# Nanobody replacements against a DUF2442 domain-containing protein

The target is a DUF2442 domain-containing protein from Cyanobacteriota.

Target sequence: MKPERIVSAKAIDDNTLIVKFANLAIKKYNISKLLENPMFAMLSNPGFFRNFKIEPGGYALVWNEDIDISEYELWQNGVSCTDEEIEEYIESIHHSFGGEHDRARII

Starting nanobody, numbered sequentially along its chain: QVQLQESGGGLVQPGGSLRLSCAASGSISRINAMGWYRQAPGKQRELVAAIYGSRYPEYADSVKGRFTISRDNAKNTVYLQMNSLKPEDTAVYYCTAYSNEDDTQYWGQGTQVTVSS

All structures and outcomes here are predictions, with no measured affinities behind them.

## Step 1: E58→K

Problem: Would the E58→K variant, altered in CDR2, be a stronger or a weaker candidate for binding?

Solution: Weaker, the prediction suggests, so the starting design remains the parent. Binder E58 forms a salt bridge with target K20 and rests against target H94. The variant cannot be placed reliably on the target, plausibly because lysine turns that attraction into repulsion.

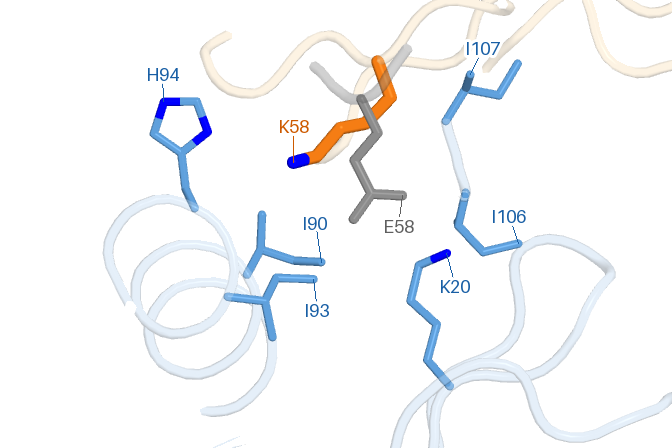
E58→K, with the old side chain gray, the new one orange, and target residues including K20 and H94 blue. The close-ups each come from a single predicted structure, whose polar contacts are dashed; the description keeps to bonds found in a majority of the models.

## Step 2: N100→E

Problem: Does N100→E in CDR3 weaken the modelled interaction?

Solution: No, it is essentially unaffected, and the parent stays. Asparagine only grazes target S80 and C81, and glutamate grazes just S80, so this position probably contributes little. Binder Y52 also loses contact with target K20, at no evident cost.

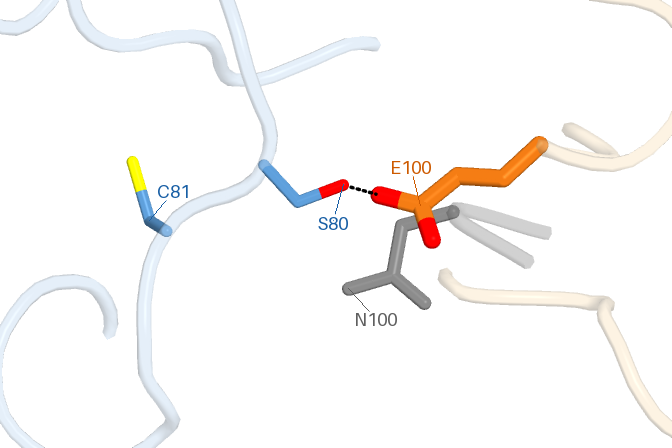
N100→E beside target S80 and C81.

## Step 3: G35→R and Y59→N

Problem: Do G35→R in CDR1 and Y59→N in CDR2 improve predicted binding?

Solution: No, this is a regression, and neither is kept. In the parent, G35 lightly brushes target L24, while Y59 has no steady partner. The variant has no dependable bound structure. Arginine may be too bulky for the glycine's space, but the two effects cannot be separated.

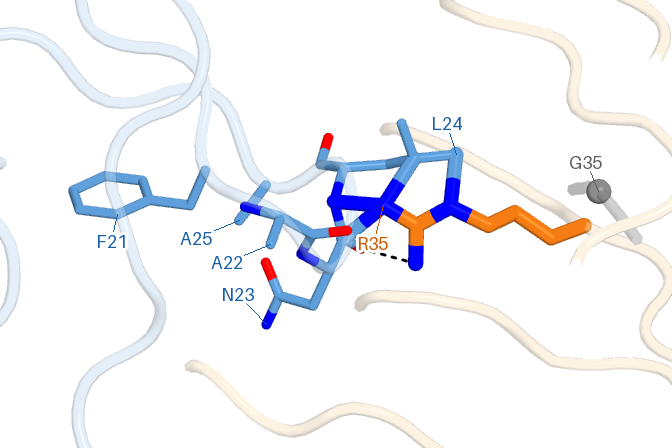
G35→R near target A22, N23 and L24.

## Step 4: Y52→F and Y98→R

Problem: Would Y52→F in CDR2 with Y98→R in CDR3 make a stronger or a weaker candidate?

Solution: Stronger, by prediction, and the pair becomes the parent. Binder F52 sheds a hydroxyl and its contact with target I26, but still lies against target K20, L24 and I90, a largely nonpolar patch that may suit phenylalanine. Binder R98 keeps the contacts with target L24 and A25 and adds a hydrogen bond to the target's N23 backbone. Elsewhere, binder E58 gains a hydrogen bond to target H94. Neither replacement can be credited alone.

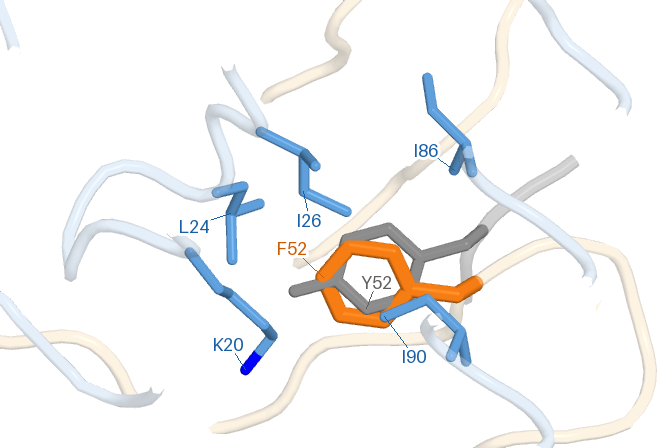
Y52→F among target K20, L24, I26, I86 and I90.

## Step 5: R98→L

Problem: Does R98→L weaken the predicted interaction?

Solution: Yes, greatly, so the parent keeps R98. Arginine hydrogen-bonds to the target's N23 backbone and lies over its L24 and A25, whereas leucine yields no trustworthy complex. This shorter, branched side chain may lack the reach or flat face that arginine and the original tyrosine offer.

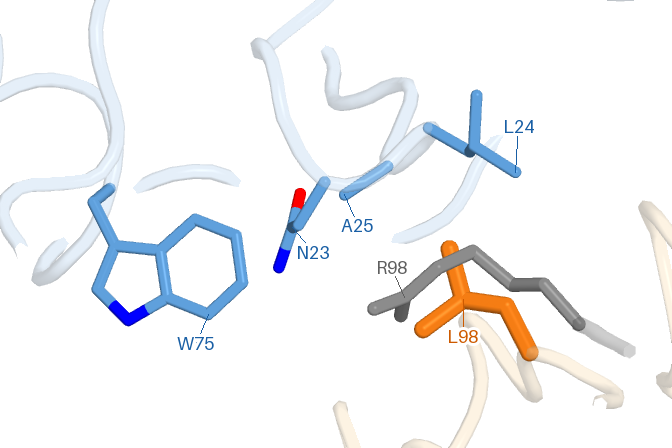
R98→L beside target N23, L24, A25 and W75.

## Step 6: R98→F

Problem: Does R98→F represent an improvement in computed binding?

Solution: No, it is neither better nor worse, and the parent stands. Phenylalanine gives up the backbone hydrogen bond but spreads over target N23 and W75 as well as L24 and A25. The binder shifts, and its R30 loses a salt bridge with target D83. Broader packing may offset the lost polar contacts.

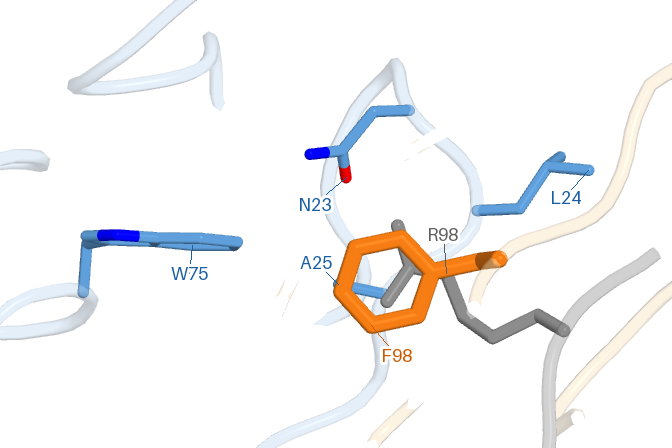
R98→F beside target N23, L24, A25 and W75.

## Step 7: R98→F and D103→P

Problem: Would R98→F with D103→P, both in CDR3, give a stronger or a weaker candidate?

Solution: Far weaker, the prediction indicates, and the pair is dropped. No convincing binding arrangement emerges. Since R98→F alone is neutral, D103→P is the likely cause. Proline cannot make the aspartate's salt bridge with target K27, and its rigid ring may also distort the loop.

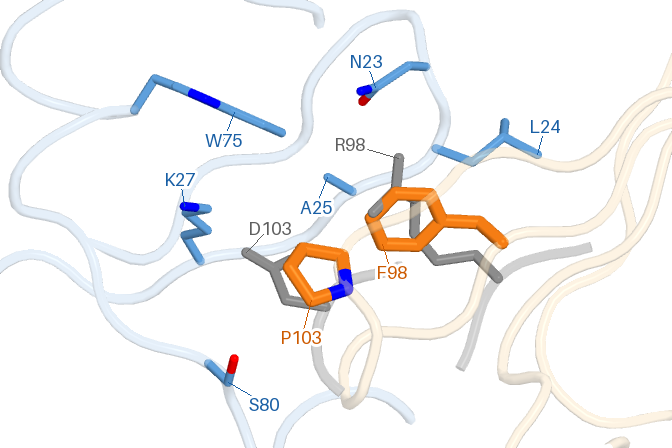
R98→F and D103→P near target L24, K27 and W75.

## Step 8: Y56→I and R98→F

Problem: Does Y56→I in CDR2, together with R98→F, weaken the modelled interaction?

Solution: No, it tightens, and both replacements enter the parent. Binder Y56 lies against target I90, E91 and H94, while the smaller isoleucine sits along the same helix at E87, I90 and E91. Binder F98 again reaches target W75, and binder N32 and S54 gain hydrogen bonds to target D83 and E87, respectively. As R98→F alone changes little, the gain points to isoleucine, which may seat CDR2 better, at least alongside F98.

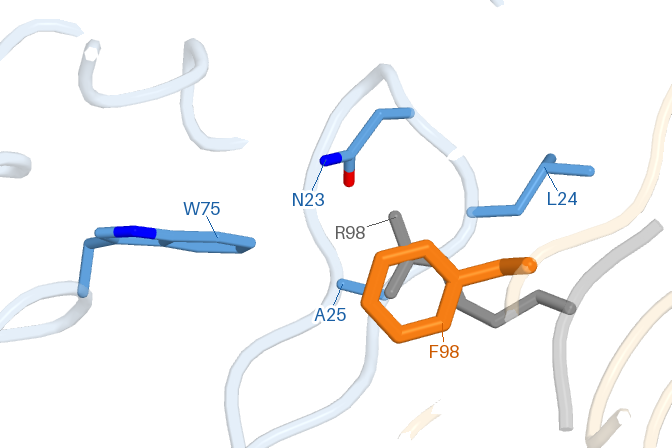
R98→F with target N23, L24, A25 and W75.

## Step 9: S54→E

Problem: Does S54→E in CDR2 improve predicted binding?

Solution: Yes, it is an improvement, and E54 is carried forward. The binder's backbone keeps its hydrogen bond to target E87, but the serine side chain's bond to that residue disappears. Glutamate also brings a negative charge close to target D83, which would normally be unfavorable. These contacts do not explain the gain.

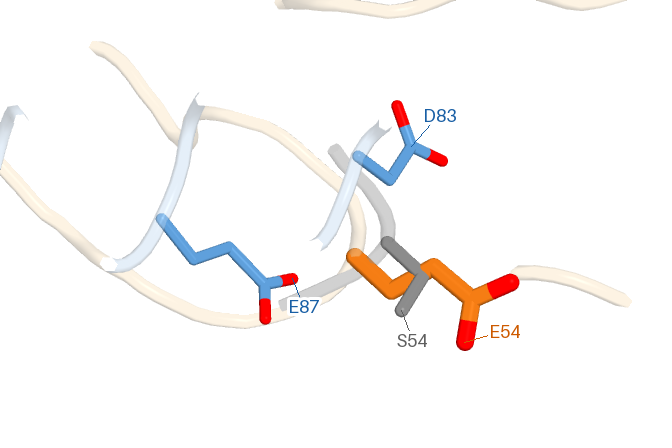
S54→E near target D83 and E87.

## Step 10: G53→Y and E58→R

Problem: Would G53→Y with E58→R, both in CDR2, be a stronger or a weaker candidate?

Solution: Much weaker, as computed, and the parent is unchanged. Binder G53 skims target D83, I86 and E87, while binder E58 pairs with target K20. The variant finds no reliable position. Tyrosine may crowd the helix and arginine may repel the lysine, and either could account for the loss.

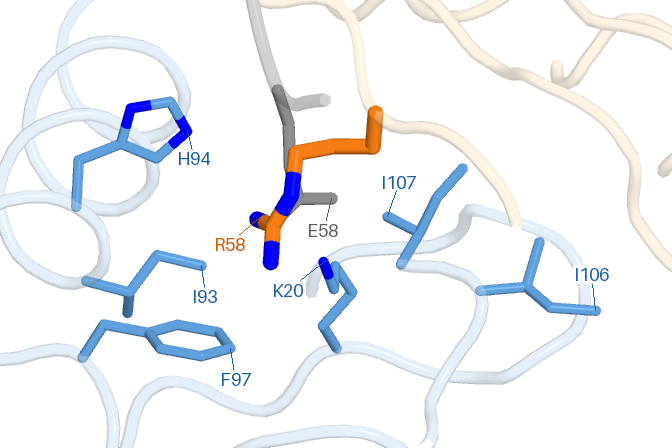
E58→R near target K20, H94 and F97.

## Step 11: F52→W and E54→D

Problem: Do F52→W and E54→D weaken the predicted interaction?

Solution: Yes, they do, and neither is retained. Tryptophan keeps the phenylalanine's partners and adds a hydrogen bond to the target's L24 backbone. However, binder D54 has no steady contact, the nanobody moves, and its N32 loses the bond to target D83. Either the larger ring or the shorter acid could disturb the fit along the helix.

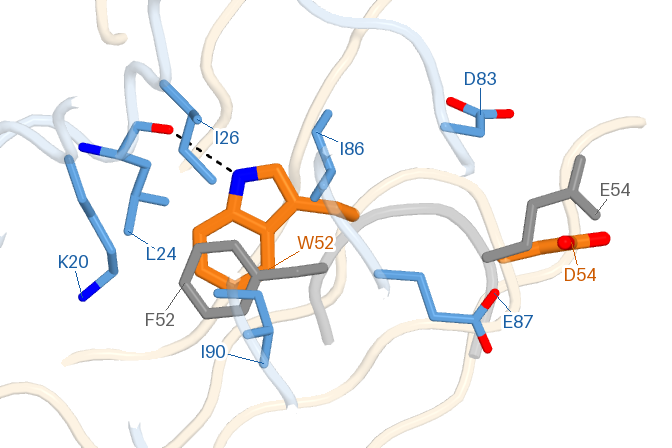
F52→W and E54→D near target L24, D83, E87 and I90.

## Step 12: G53→L and E58→V

Problem: Does G53→L with E58→V improve modelled binding?

Solution: No, it is a large regression, so the parent stays. Leucine presses against target D83 and I86, which glycine only skims. Valine contacts target H94 and I107 but cannot form the salt bridge with target K20. The binder shifts, and its F52 leaves target I86. The new nonpolar contacts apparently fail to make up for these losses.

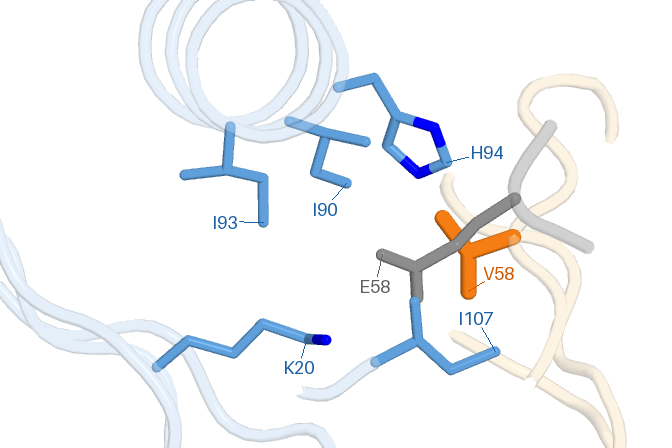
E58→V near target K20, H94 and I107.

## Step 13: I56→Y and F98→Y

Problem: Would I56→Y and F98→Y, which restore two starting tyrosines, give a stronger or a weaker candidate?

Solution: Far weaker, by prediction, and both are discarded. Binder Y56 trades target E87 for H94 and hydrogen-bonds to target E91. Binder Y98 loses contact with target N23, and binder N32 loses its bond to target D83. This agrees with step 8 in favoring isoleucine, though position 98 may share the cost.

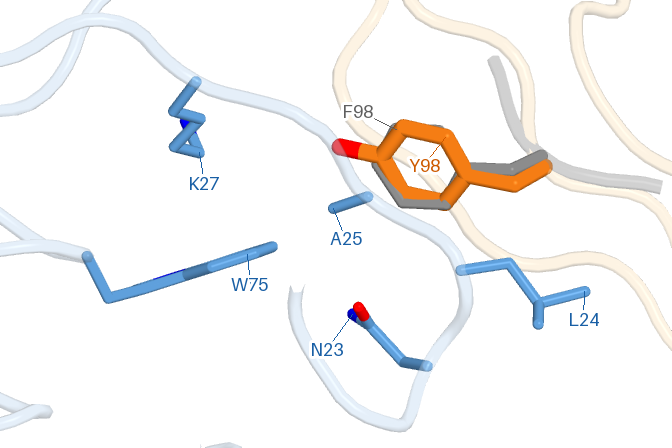
F98→Y near target N23, L24, A25 and W75.

## Step 14: F52→L and F98→Y

Problem: Do F52→L and F98→Y weaken the computed interaction?

Solution: Yes, they weaken it, and the parent keeps both phenylalanines. Binder F52 spans target K20, L24, I26, I86 and I90, but leucine reaches only I90. Here binder Y98 keeps all of F98's partners, so reduced coverage at position 52 is the likelier cause, although it is not tested alone.

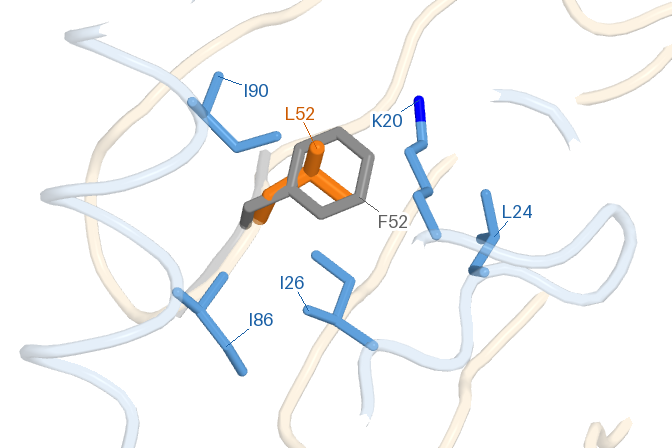
F52→L among target K20, L24, I26, I86 and I90.

## Step 15: E58→D and D103→F

Problem: Do E58→D and D103→F represent an improvement in predicted binding?

Solution: No, they bring a steep regression and are dropped. Binder D58 still pairs with target K20, but binder F103 loses the salt bridge to target K27 and hardly reaches target W75. The binder moves, losing hydrogen bonds to target D83 and E87. The missing charge at position 103 echoes step 7, although the shorter acid at 58 may also matter.

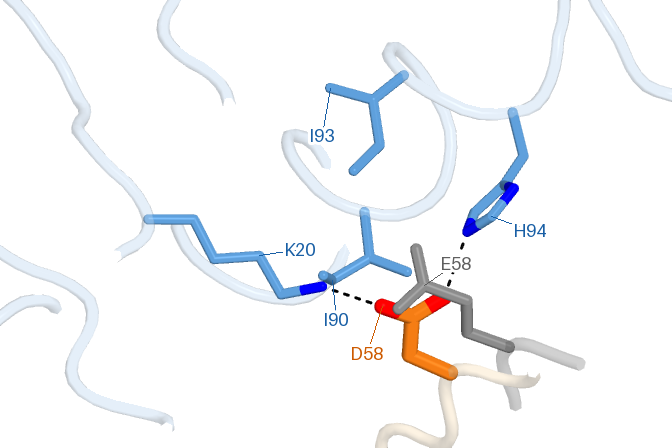
E58→D near target K20, I90 and H94.

## Step 16: F52→R and D103→G

Problem: Would F52→R with D103→G be a stronger or a weaker candidate?

Solution: Much weaker, as modelled, so the parent holds. Arginine hydrogen-bonds to the target's L24 backbone, but gives up most of the ring's nonpolar contacts and puts a positive charge beside target K20. Glycine removes the salt bridge with target K27, and the binder settles differently. Both replacements plausibly contribute.

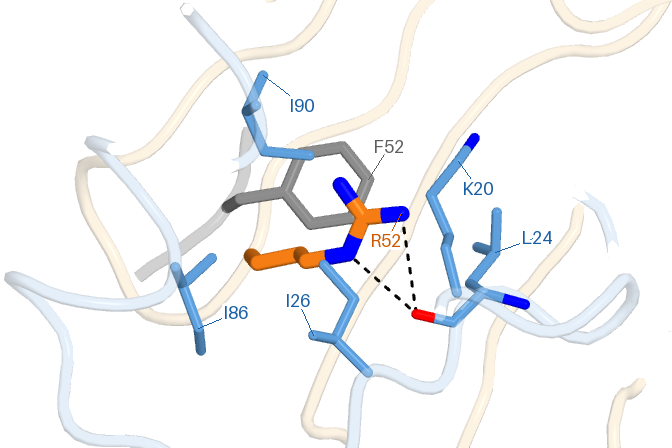
F52→R near target K20, L24 and I26.

## Step 17: E58→L and Q105→H

Problem: Does E58→L, with Q105→H in CDR3, weaken the predicted interaction?

Solution: Yes, severely, and neither is adopted. In the parent, E58 pairs with target K20 and Q105 leans on target N23. The variant's placement is too uncertain to assign contacts. Losing the salt bridge is a reasonable explanation, but a cost from histidine cannot be excluded.

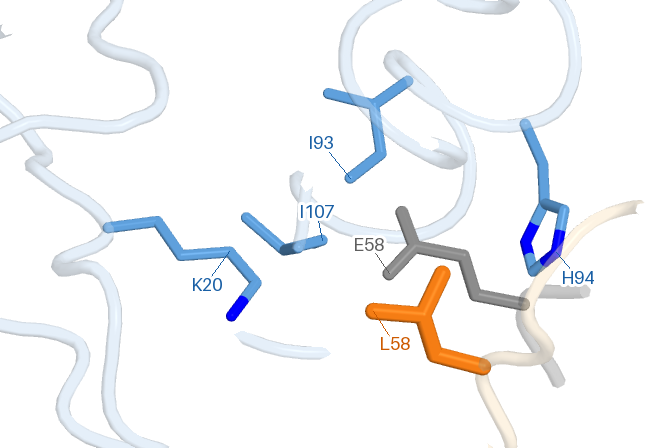
E58→L near target K20, I93, H94 and I107.

## The resulting design

The best design comes from step 9 and carries Y52→F, S54→E, Y56→I and Y98→F. Its predicted binding is far better than that of the starting nanobody, and its interface is modelled with confidence.

Final sequence: QVQLQESGGGLVQPGGSLRLSCAASGSISRINAMGWYRQAPGKQRELVAAIFGERIPEYADSVKGRFTISRDNAKNTVYLQMNSLKPEDTAVYYCTAFSNEDDTQYWGQGTQVTVSS

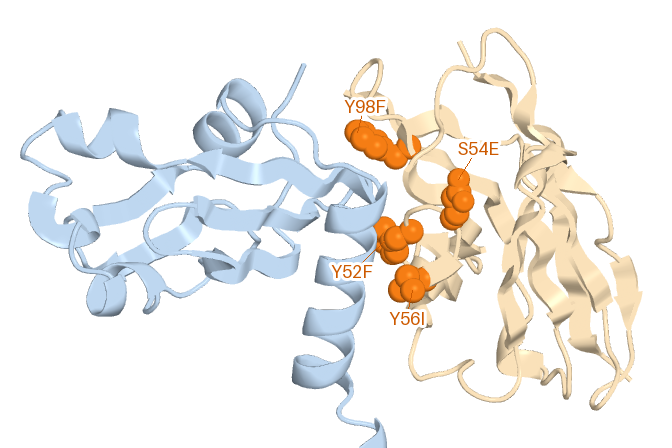
The final complex, with the target pale blue, the binder pale orange, and side chains that differ from the start as orange spheres.

## What this target wants from a binder

The predictions favor a nonpolar center flanked by paired charges. Binder F52 links the target's strand residues K20, L24 and I26 to its helical I86 and I90. At binder position 56, isoleucine suits that helix better than tyrosine. Position 98 favors a long or flat side chain over target L24 and A25, with phenylalanine and arginine about equal when compared directly.

Around this center, the predictions favor binder E58 opposite target K20 and binder D103 opposite target K27. Every variant lacking either negative charge fares worse, though most carry a second replacement. Binder R30, N32 and R55 supply polar partners for target D83 and E87. Glutamate also helps at binder position 54, for reasons the contacts leave unclear.

The changes to avoid are lysine at binder position 58, leucine at 98 and proline at 103. Paired replacements also argue, less firmly, against bulky residues at binder G35 or G53 and against tryptophan, leucine or arginine at 52. An added hydrogen bond is a poor guide by itself, since several variants gain one and still lose predicted affinity.